Mutational analysis of a minibinder designed against response regulator Rcp1

The target is the bacterial response regulator Rcp1.

Target sequence: MVTTPEANMHILLVEDNPGDIRLVREALAMARLQCQLHVATDGDEAIDFLRRRGRHAQAPRPHLVLLDLNLPGRHGREVLREAKLNPELRSIPVIVLTTSQSEDDVVYAYDLYANCYIAKPSNLDEFMGIVKMIDNFWFSMVILPHGEGT

Starting minibinder sequence: SIPPEVAEIYLEAGVYIMQSKDKKLKKSFEKLVERFKSGEVSDLKSKRKEARKFAKKHPKLFKLLKKKAKVPDSDEDDIISALVRLFAANAAR

Predicted structure:
């Protein structure tokens, strides 16, 4: 296990399905990823978290957002727009979890500056795959020398 | 810190490879990670050269990184940097 001199990774999960929230928590625990998972269950809460408003006034800035677009109404797409059009938030990577295999959902999300799209995991093993990718990403951003590859 | 453009390309490439059903791509990636890990490819020039070869060998991935992850300021140099970091991170793990 590699520790960093910085604080733990802060991940914002925007998800309304309690089962999926539980699987993400379990996958993070099994991977022993040193992080703090913050959950917003709708788009308004997610925007408040990102903008540090209301009960989220003391929220940390997330290092990564996991965003399920399949939320009530249009709130998933509004969260993505808010994150990518606000200069203070634009640099936060967003991974979109999609349950749709439809090309329309993928095309729309790319038009909104999303970083990447992942088919939404349906079981713990698939969530473990996502968590391992997040761990690798964090290792690359924090542990590897900043000049690596340049 | 790492430029946001490089971080975004890194994630896109990592996700694409993770979810790909292309056995040639996955094997090519694993072989290059092993060459990074063993020290066969160790200096920056060699790492970037191998990353460019990998990108050319896998044009669907490279095209995706250029077009779908593209914002106006992304360029090929950022793609190669992100790929080198991806190989290095996987080799270190």
């Amino acid at each position: 296990m590699v520790t960093t001199p910085e604080a733990n990774m802060h991940i914002l999960l925007v998800e309304d399905n309690p089962g999926d929230i539980r699987l993400v928590r379990e996958a993070l625990a099994m991977a022993r990823l040193q992080c703090q998972l913050h959950v917003a269950t709708d788009g308004d809460e997610a925007i408040d978290f990102l903008r540090r408003r209301g009960r989220h006034a003391q929220a940390p800035r997330p290092h990564l957002v996991l965003l399920d677009l399949n939320l009530p109404g249009r709130h998933g797409r509004e969260v993505l727009r808010e994150a990518k059009l606000n200069p203070e938030l634009r640099s936060i990577p967003v991974i979109v979890l999609t349950t749709s295999q439809s090309e329309d959902d993928v095309v729309y999300a790319y038009d909104l500056y999303a970083n990447c799209y992942i088919a939404k995991p349906s079981n713990l093993d698939e969530f473990m795959g996502i968590v391992k990718m997040i761990d690798n990403f964090w290792f690359s951003m924090v542990i590897l020398p900043h000049g690596e590859g340049t | 810190s790492i430029p946001p453009e490089v971080a975004e390309i890194y994630l896109e490439a990592g996700v694409y490879i993770m979810q790909s059903k292309d056995k040639k791509l996955k094997k090519s990636f694993e072989k290059l990670v092993e060459r990074f890990k063993s020290g066969e490819v160790s200096d920056l020039k060699s790492k970037r050269k191998e990353a460019r070869k990998f990108a050319k060998k896998h044009p669907k991935l490279f095209k995706l990184l250029k077009k779908k992850a593209k914002v106006p300021d992304s360029d090929e140099d950022d793609i190669i940097s992100a790929l080198v970091r991806l190989f290095a991170a996987n080799a270190a793990r």

All structures and effects on binding described here are computed predictions, and none has been checked by experiment.

Round 1 introduces V15T+A89I into the binder, and the variant ranks worse than the starting design, which remains the current lead. In helix 1, V15 lies against target C116, I118 and M133, whereas the more polar threonine retains only I118. In helix 5, isoleucine extends the contacts of A89 from target F139 and S140 to N136 and L144, while binder Y10 loses its hydrogen bonds to N136. Either reduced hydrophobic packing or crowding could be responsible.

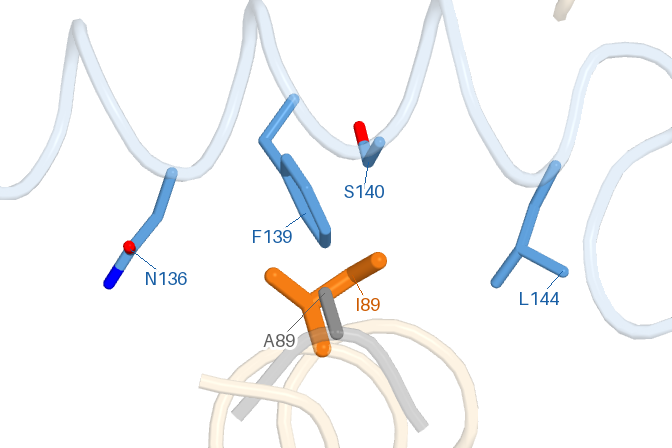
Binder A89I with target N136, F139, S140 and L144, showing the old side chain in gray, the new one in orange and target residues in blue. Each close-up shows one of several predicted models, with close polar atoms joined by dashes; the text goes by what most predictions agree on, which may be fewer bonds.

In round 2, S1Y+V84S scores about level with the current lead and is not kept. The backbone hydrogen bond from N-terminal S1 to target H146 gives way to a glancing contact, and serine at position 84 in helix 5 only grazes target G149, where valine had packed. Neither original interaction appears essential.

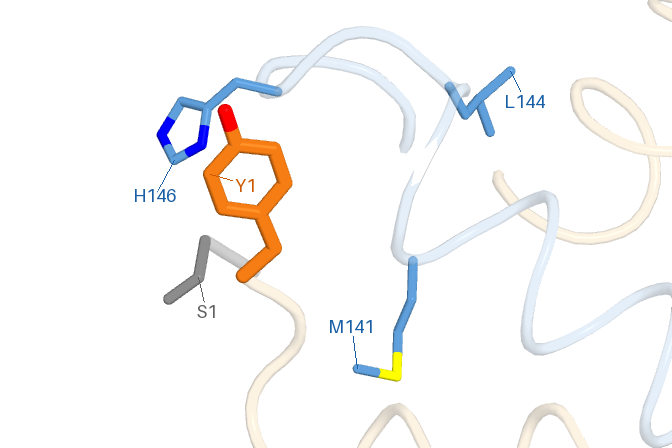
Binder S1Y with target M141, L144 and H146.

Round 3 tests I2D, which scores below the current lead. Isoleucine in the binder's N-terminal loop rests on target M141, but aspartate finds no lasting partner. A short, charged side chain is probably a poor match for the nonpolar methionine.

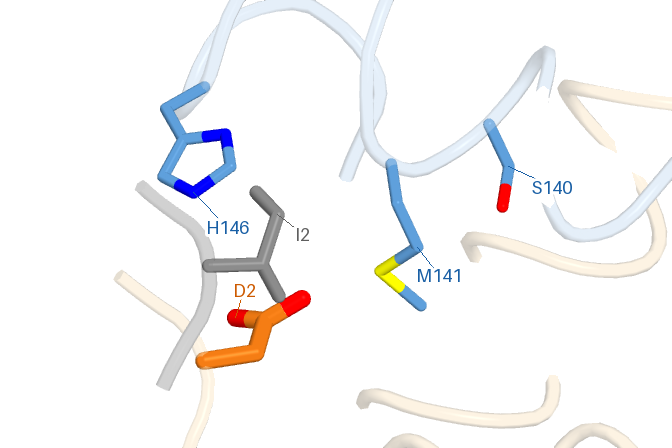
Binder I2D with target S140, M141 and H146.

With S1M+L11Q, round 4 ranks far worse. In the current lead, S1 bonds through its backbone to target H146, and L11 in helix 1 sits against target P93 and F137. The variant cannot be placed reliably on the target, so its contacts are unknown. Burying a polar amide on a hydrophobic patch is a plausible cause, especially as position 1 tolerates tyrosine in round 2, but L11Q is not tested alone.

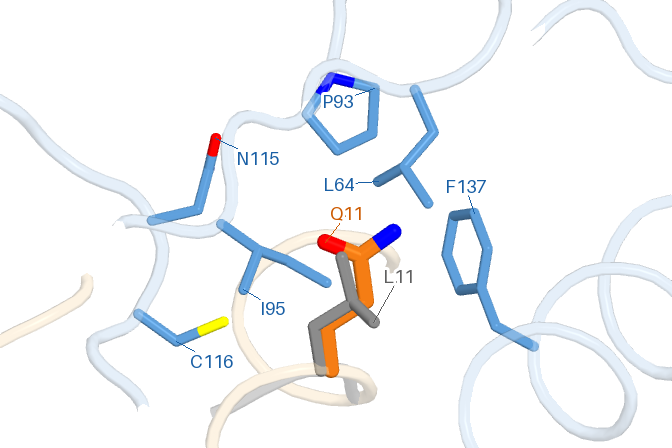
Binder L11Q superimposed on the earlier design's pose, with target L64, P93, I95, N115, C116 and F137.

Y10M, in round 5, ranks worse than the current lead. The helix 1 tyrosine packs against target F137 and S140 and hydrogen bonds to both the backbone and side chain of target N136. Methionine touches N136 and S140 but gives up those bonds and the F137 contact, suggesting that a flexible chain cannot replace the ring and its hydroxyl.

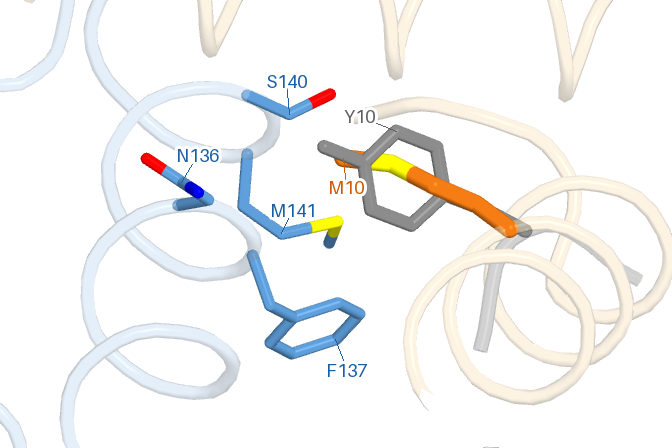
Binder Y10M with target N136, F137, S140 and M141.

Round 6 applies A89I alone and scores below the current lead. Isoleucine again adds contacts with target N136 and L144, but binder Y10 loses its bond to the N136 side chain, and binder K47 its salt bridge to target E148. The branched side chain may disturb the close fit that alanine allows. Because A89I is unfavorable by itself, the result of round 1 cannot be assigned to V15T.

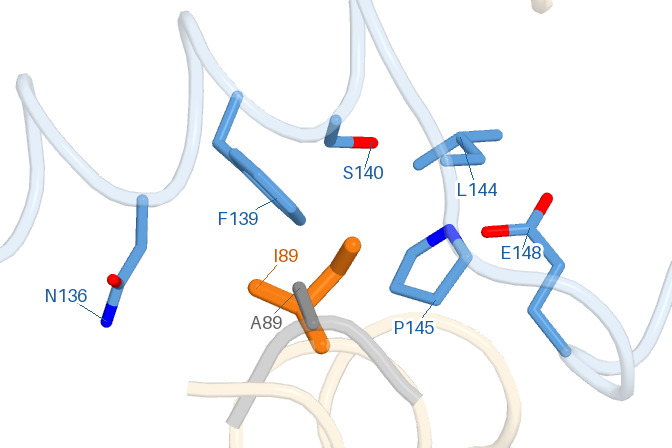
Binder A89I with target N136, F139, S140, L144, P145 and E148.

In round 7, I9L+P72W ranks better and becomes the current lead. Position 9 in helix 1 has no persistent target contact with either side chain. In helix 4, P72 has none either, but tryptophan reaches target R90, whose long side chain and flat guanidinium group suit an aromatic partner. Binder Q19 also gains hydrogen bonds to the backbone of target Y117 and A119, and binder M18 meets target I118. The tryptophan contact is an attractive explanation, although an indirect contribution from I9L cannot be excluded.

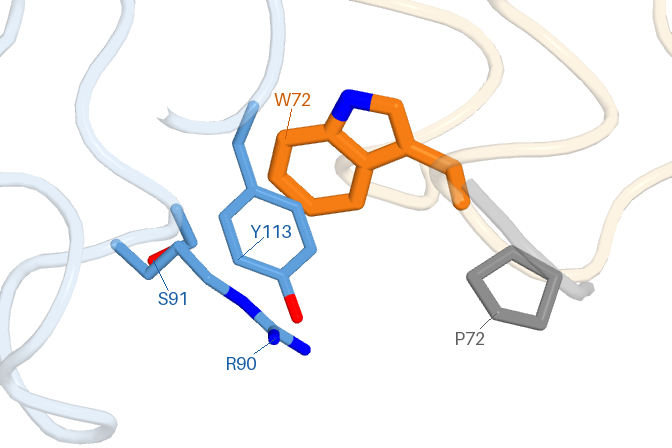
Binder P72W with target R90, S91 and Y113, the earlier binder being superimposed on the new pose.

Round 8 adds I2N+L44F, and the result scores below the current lead. Asparagine stays against target M141 and bonds to its backbone, but lacks the contact that I2 now makes with target H146. In helix 3, L44 rests on target G149 and T150, whereas phenylalanine only brushes E148 and G149. The result agrees with a nonpolar preference at position 2, though either mutation could account for it.

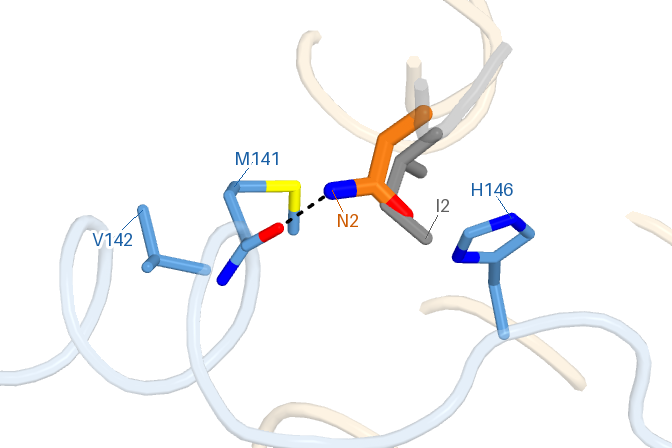
Binder I2N with target M141, V142 and H146.

G14S, in round 9, scores above the current lead and is carried forward. Glycine makes no stable target contact, and serine only just reaches target M133. The side chain of target N136 meanwhile exchanges its hydrogen bond with binder Y10 for one with binder R93. These small shifts do not clearly explain the gain; replacing a flexible glycine may stabilize helix 1.

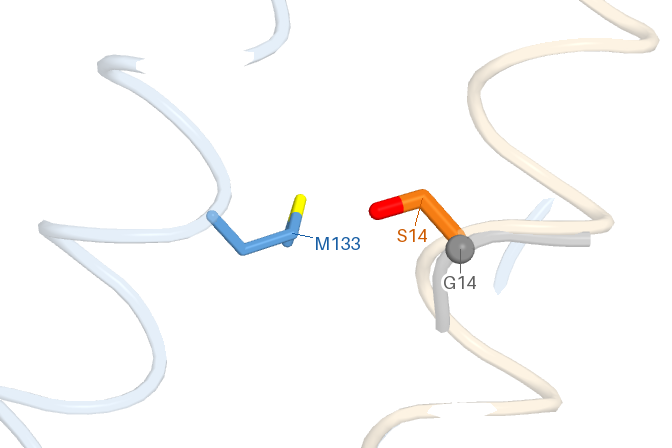
Binder G14S with target M133.

Round 10 tests V71I, which leaves the ranking essentially unchanged and is not retained. In helix 4, valine contacts target Y113 and bonds through its backbone to target R90, while isoleucine lies against target A114 instead. The two similar side chains seem to offer comparable fits.

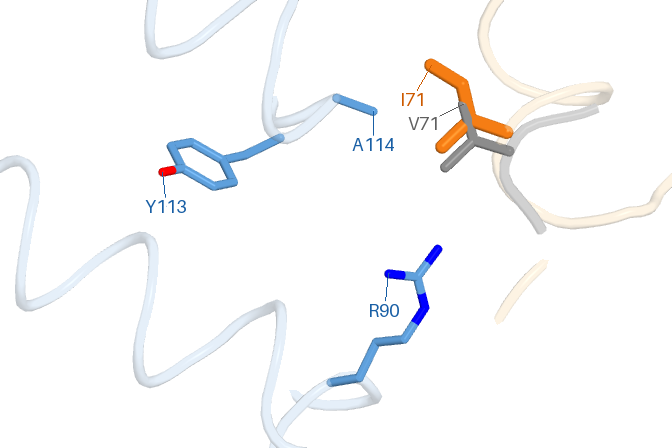
Binder V71I with target R90, Y113 and A114.

The round 11 variant, A89W+R93M, ranks far worse than the current lead. Tryptophan spreads over target N136, F139, S140 and L144, where alanine touches only S140, and binder R85 loses its bond to the S140 side chain. At the binder's C terminus, R93 forms a salt bridge to target D135, bonds to N136 and leans on F139; methionine simply packs against N136. Crowding at position 89 would agree with round 6, but this round alone cannot separate it from the loss of arginine.

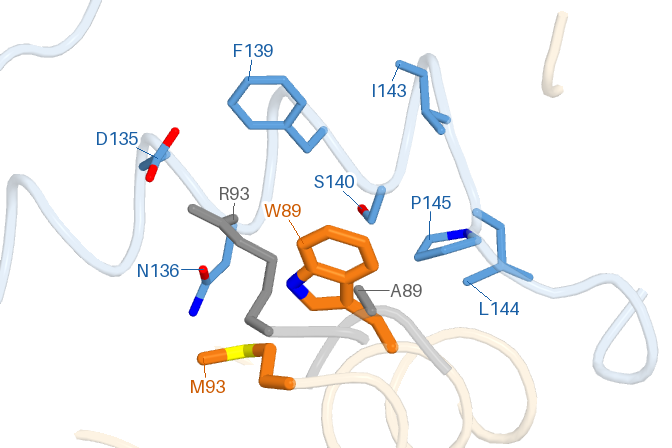
Binder A89W+R93M with target D135, N136, F139, S140, I143, L144 and P145.

In round 12, E5D+Y10M scores below the current lead. Position 5 in helix 1 has no steady partner on the target before or after. At position 10, methionine keeps target F137 and S140 but loses M141 and the hydrogen bond to the N136 backbone. Given round 5, Y10M is the likelier cause, and keeping the F137 contact does not appear sufficient.

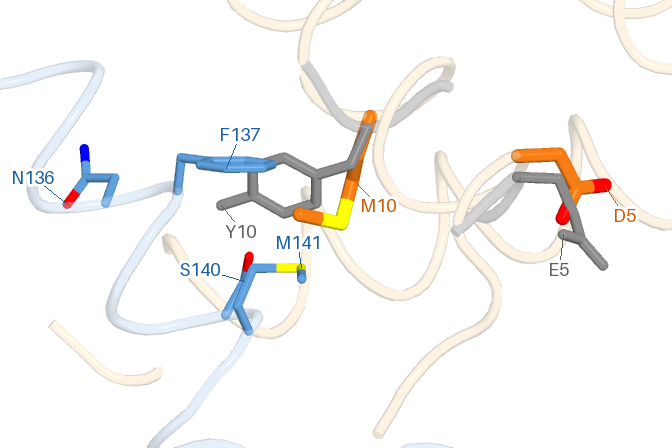
Binder E5D+Y10M with target N136, F137, S140 and M141.

D77E, in round 13, ranks about the same, and the current lead stands. Neither acidic side chain at this helix 5 position engages the target consistently, so added length at the same charge would be expected to matter little.

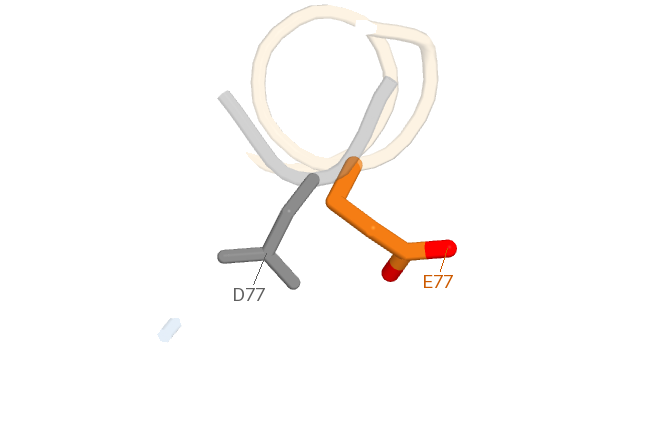
Binder D77E, with no target residue near enough to be shown.

Round 14 introduces Y10T and ranks worse. Threonine makes only marginal contact with target S140, losing the tyrosine's packing on F137 and M141 and its bond to the N136 backbone. A hydroxyl on so short a side chain probably cannot span the gap. Together with the methionine variants, this suggests that the site favors reach, aromatic surface and hydrogen bonding in one residue.

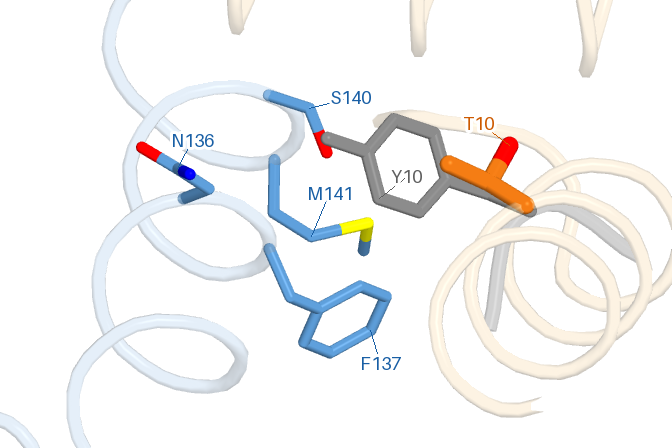
Binder Y10T with target N136, F137, S140 and M141.

For V15I+A92K in round 15, the ranking is roughly unchanged, and neither mutation is kept. Isoleucine preserves the valine's contacts with target C116, I118 and M133 and adds I95. In helix 5, lysine keeps the alanine's contact with target F139 and adds L144. The extra packing brings no evident benefit, unless the two mutations offset each other.

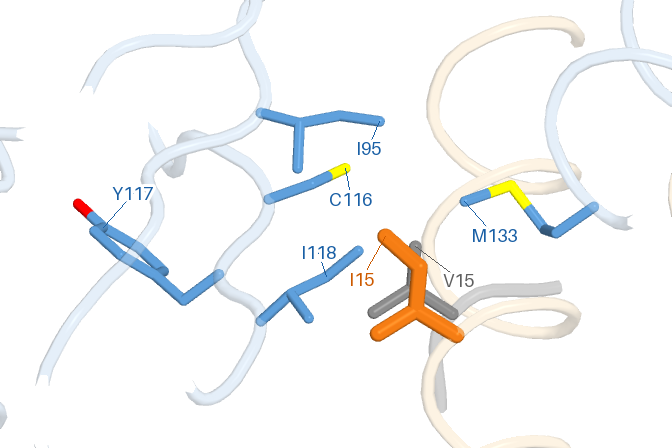
Binder V15I with target I95, C116, Y117, I118 and M133.

In round 16, F62W scores on a par with the current lead and is not adopted. This helix 4 position makes no sustained target contact with either aromatic residue, which may be why the larger ring is tolerated.

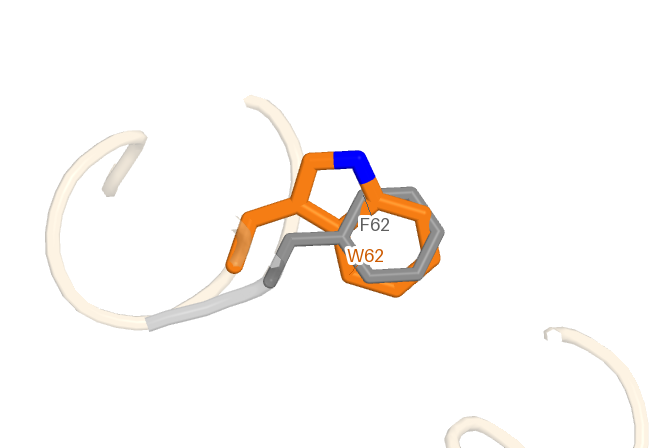
Binder F62W, with no target residue near enough to be shown.

Round 17 combines A88R+R93M, and the variant scores above the current lead and replaces it. In helix 5, A88 touches target E148, whereas arginine lies along target L144 and hydrogen bonds to the backbone of P145. Its aliphatic stem and hydrogen-donating tip plausibly suit a loop that offers both a nonpolar side chain and backbone carbonyls. M93 only skims target F139, giving up the salt bridge to D135 and the bond to N136, while binder Y10 shifts its bond from the N136 backbone to the side chain. Neither mutation is tested alone, but the presence of R93M in an improved design points to A89W as the likelier liability in round 11.

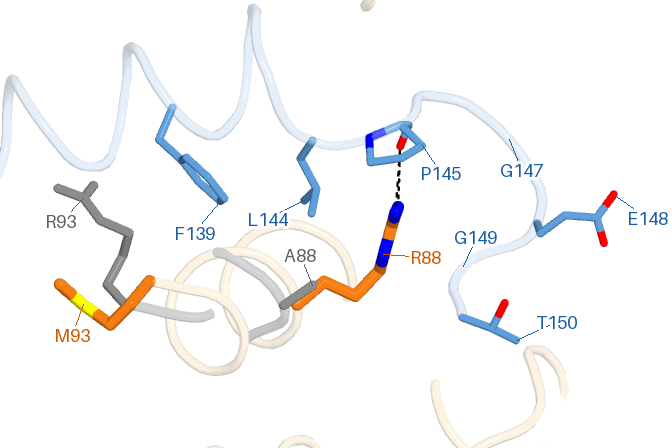
Binder A88R+R93M with target F139, L144, P145, G147, E148, G149 and T150.

The best design overall is that of round 17, carrying I9L+G14S+P72W+A88R+R93M. It ranks far better than the starting design, and its interface is predicted with confidence.

Final minibinder sequence: SIPPEVAELYLEASVYIMQSKDKKLKKSFEKLVERFKSGEVSDLKSKRKEARKFAKKHPKLFKLLKKKAKVWDSDEDDIISALVRLFRANAAM

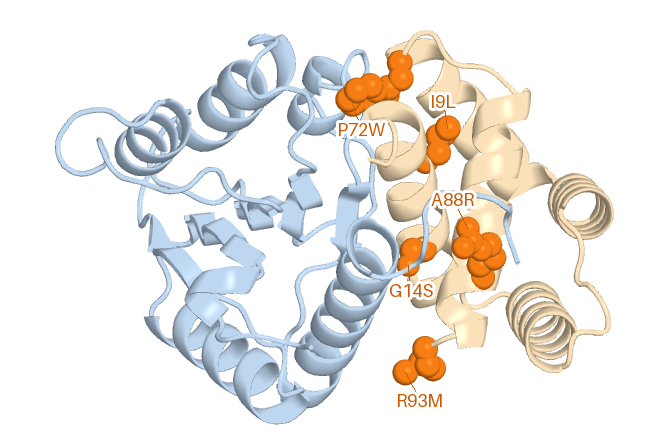
The whole final complex, with the target in pale blue, the binder in pale orange and side chains that differ from the starting design as orange spheres.

The predictions favor a binder whose first helix presents a largely hydrophobic face to target I95, C116, I118, I130, M133 and F137. Binder A7, L11, V15 and M18 supply this face, with isoleucine apparently tolerated at position 15. Beside it, tyrosine is preferred at position 10, where it covers target F137, S140 and M141 and bonds to N136, and nonpolar I2 suits target M141. Serine is favored over glycine at binder position 14, and Q19 provides an amide for the backbone of target Y117 and A119.

Helices 4 and 5 extend the modeled interface. Binder W72 rests on target R90, binder V71 meets target Y113 and A114, and binder K67 pairs with target D111. The binder's R85 and R88 both pack against target L144 and bond to the nearby backbone, while its small A89 and A92 lie against target F139. The support for W72 comes only alongside I9L, and that for R88 only alongside R93M.

The predictions argue against replacing binder Y10 with methionine or threonine, placing aspartate at position 2, and enlarging A89, even though larger residues there touch more of the target. Less certainly, because they come from paired mutations, they also disfavor polar amides at positions 2 and 11, where hydrophobic side chains are best retained.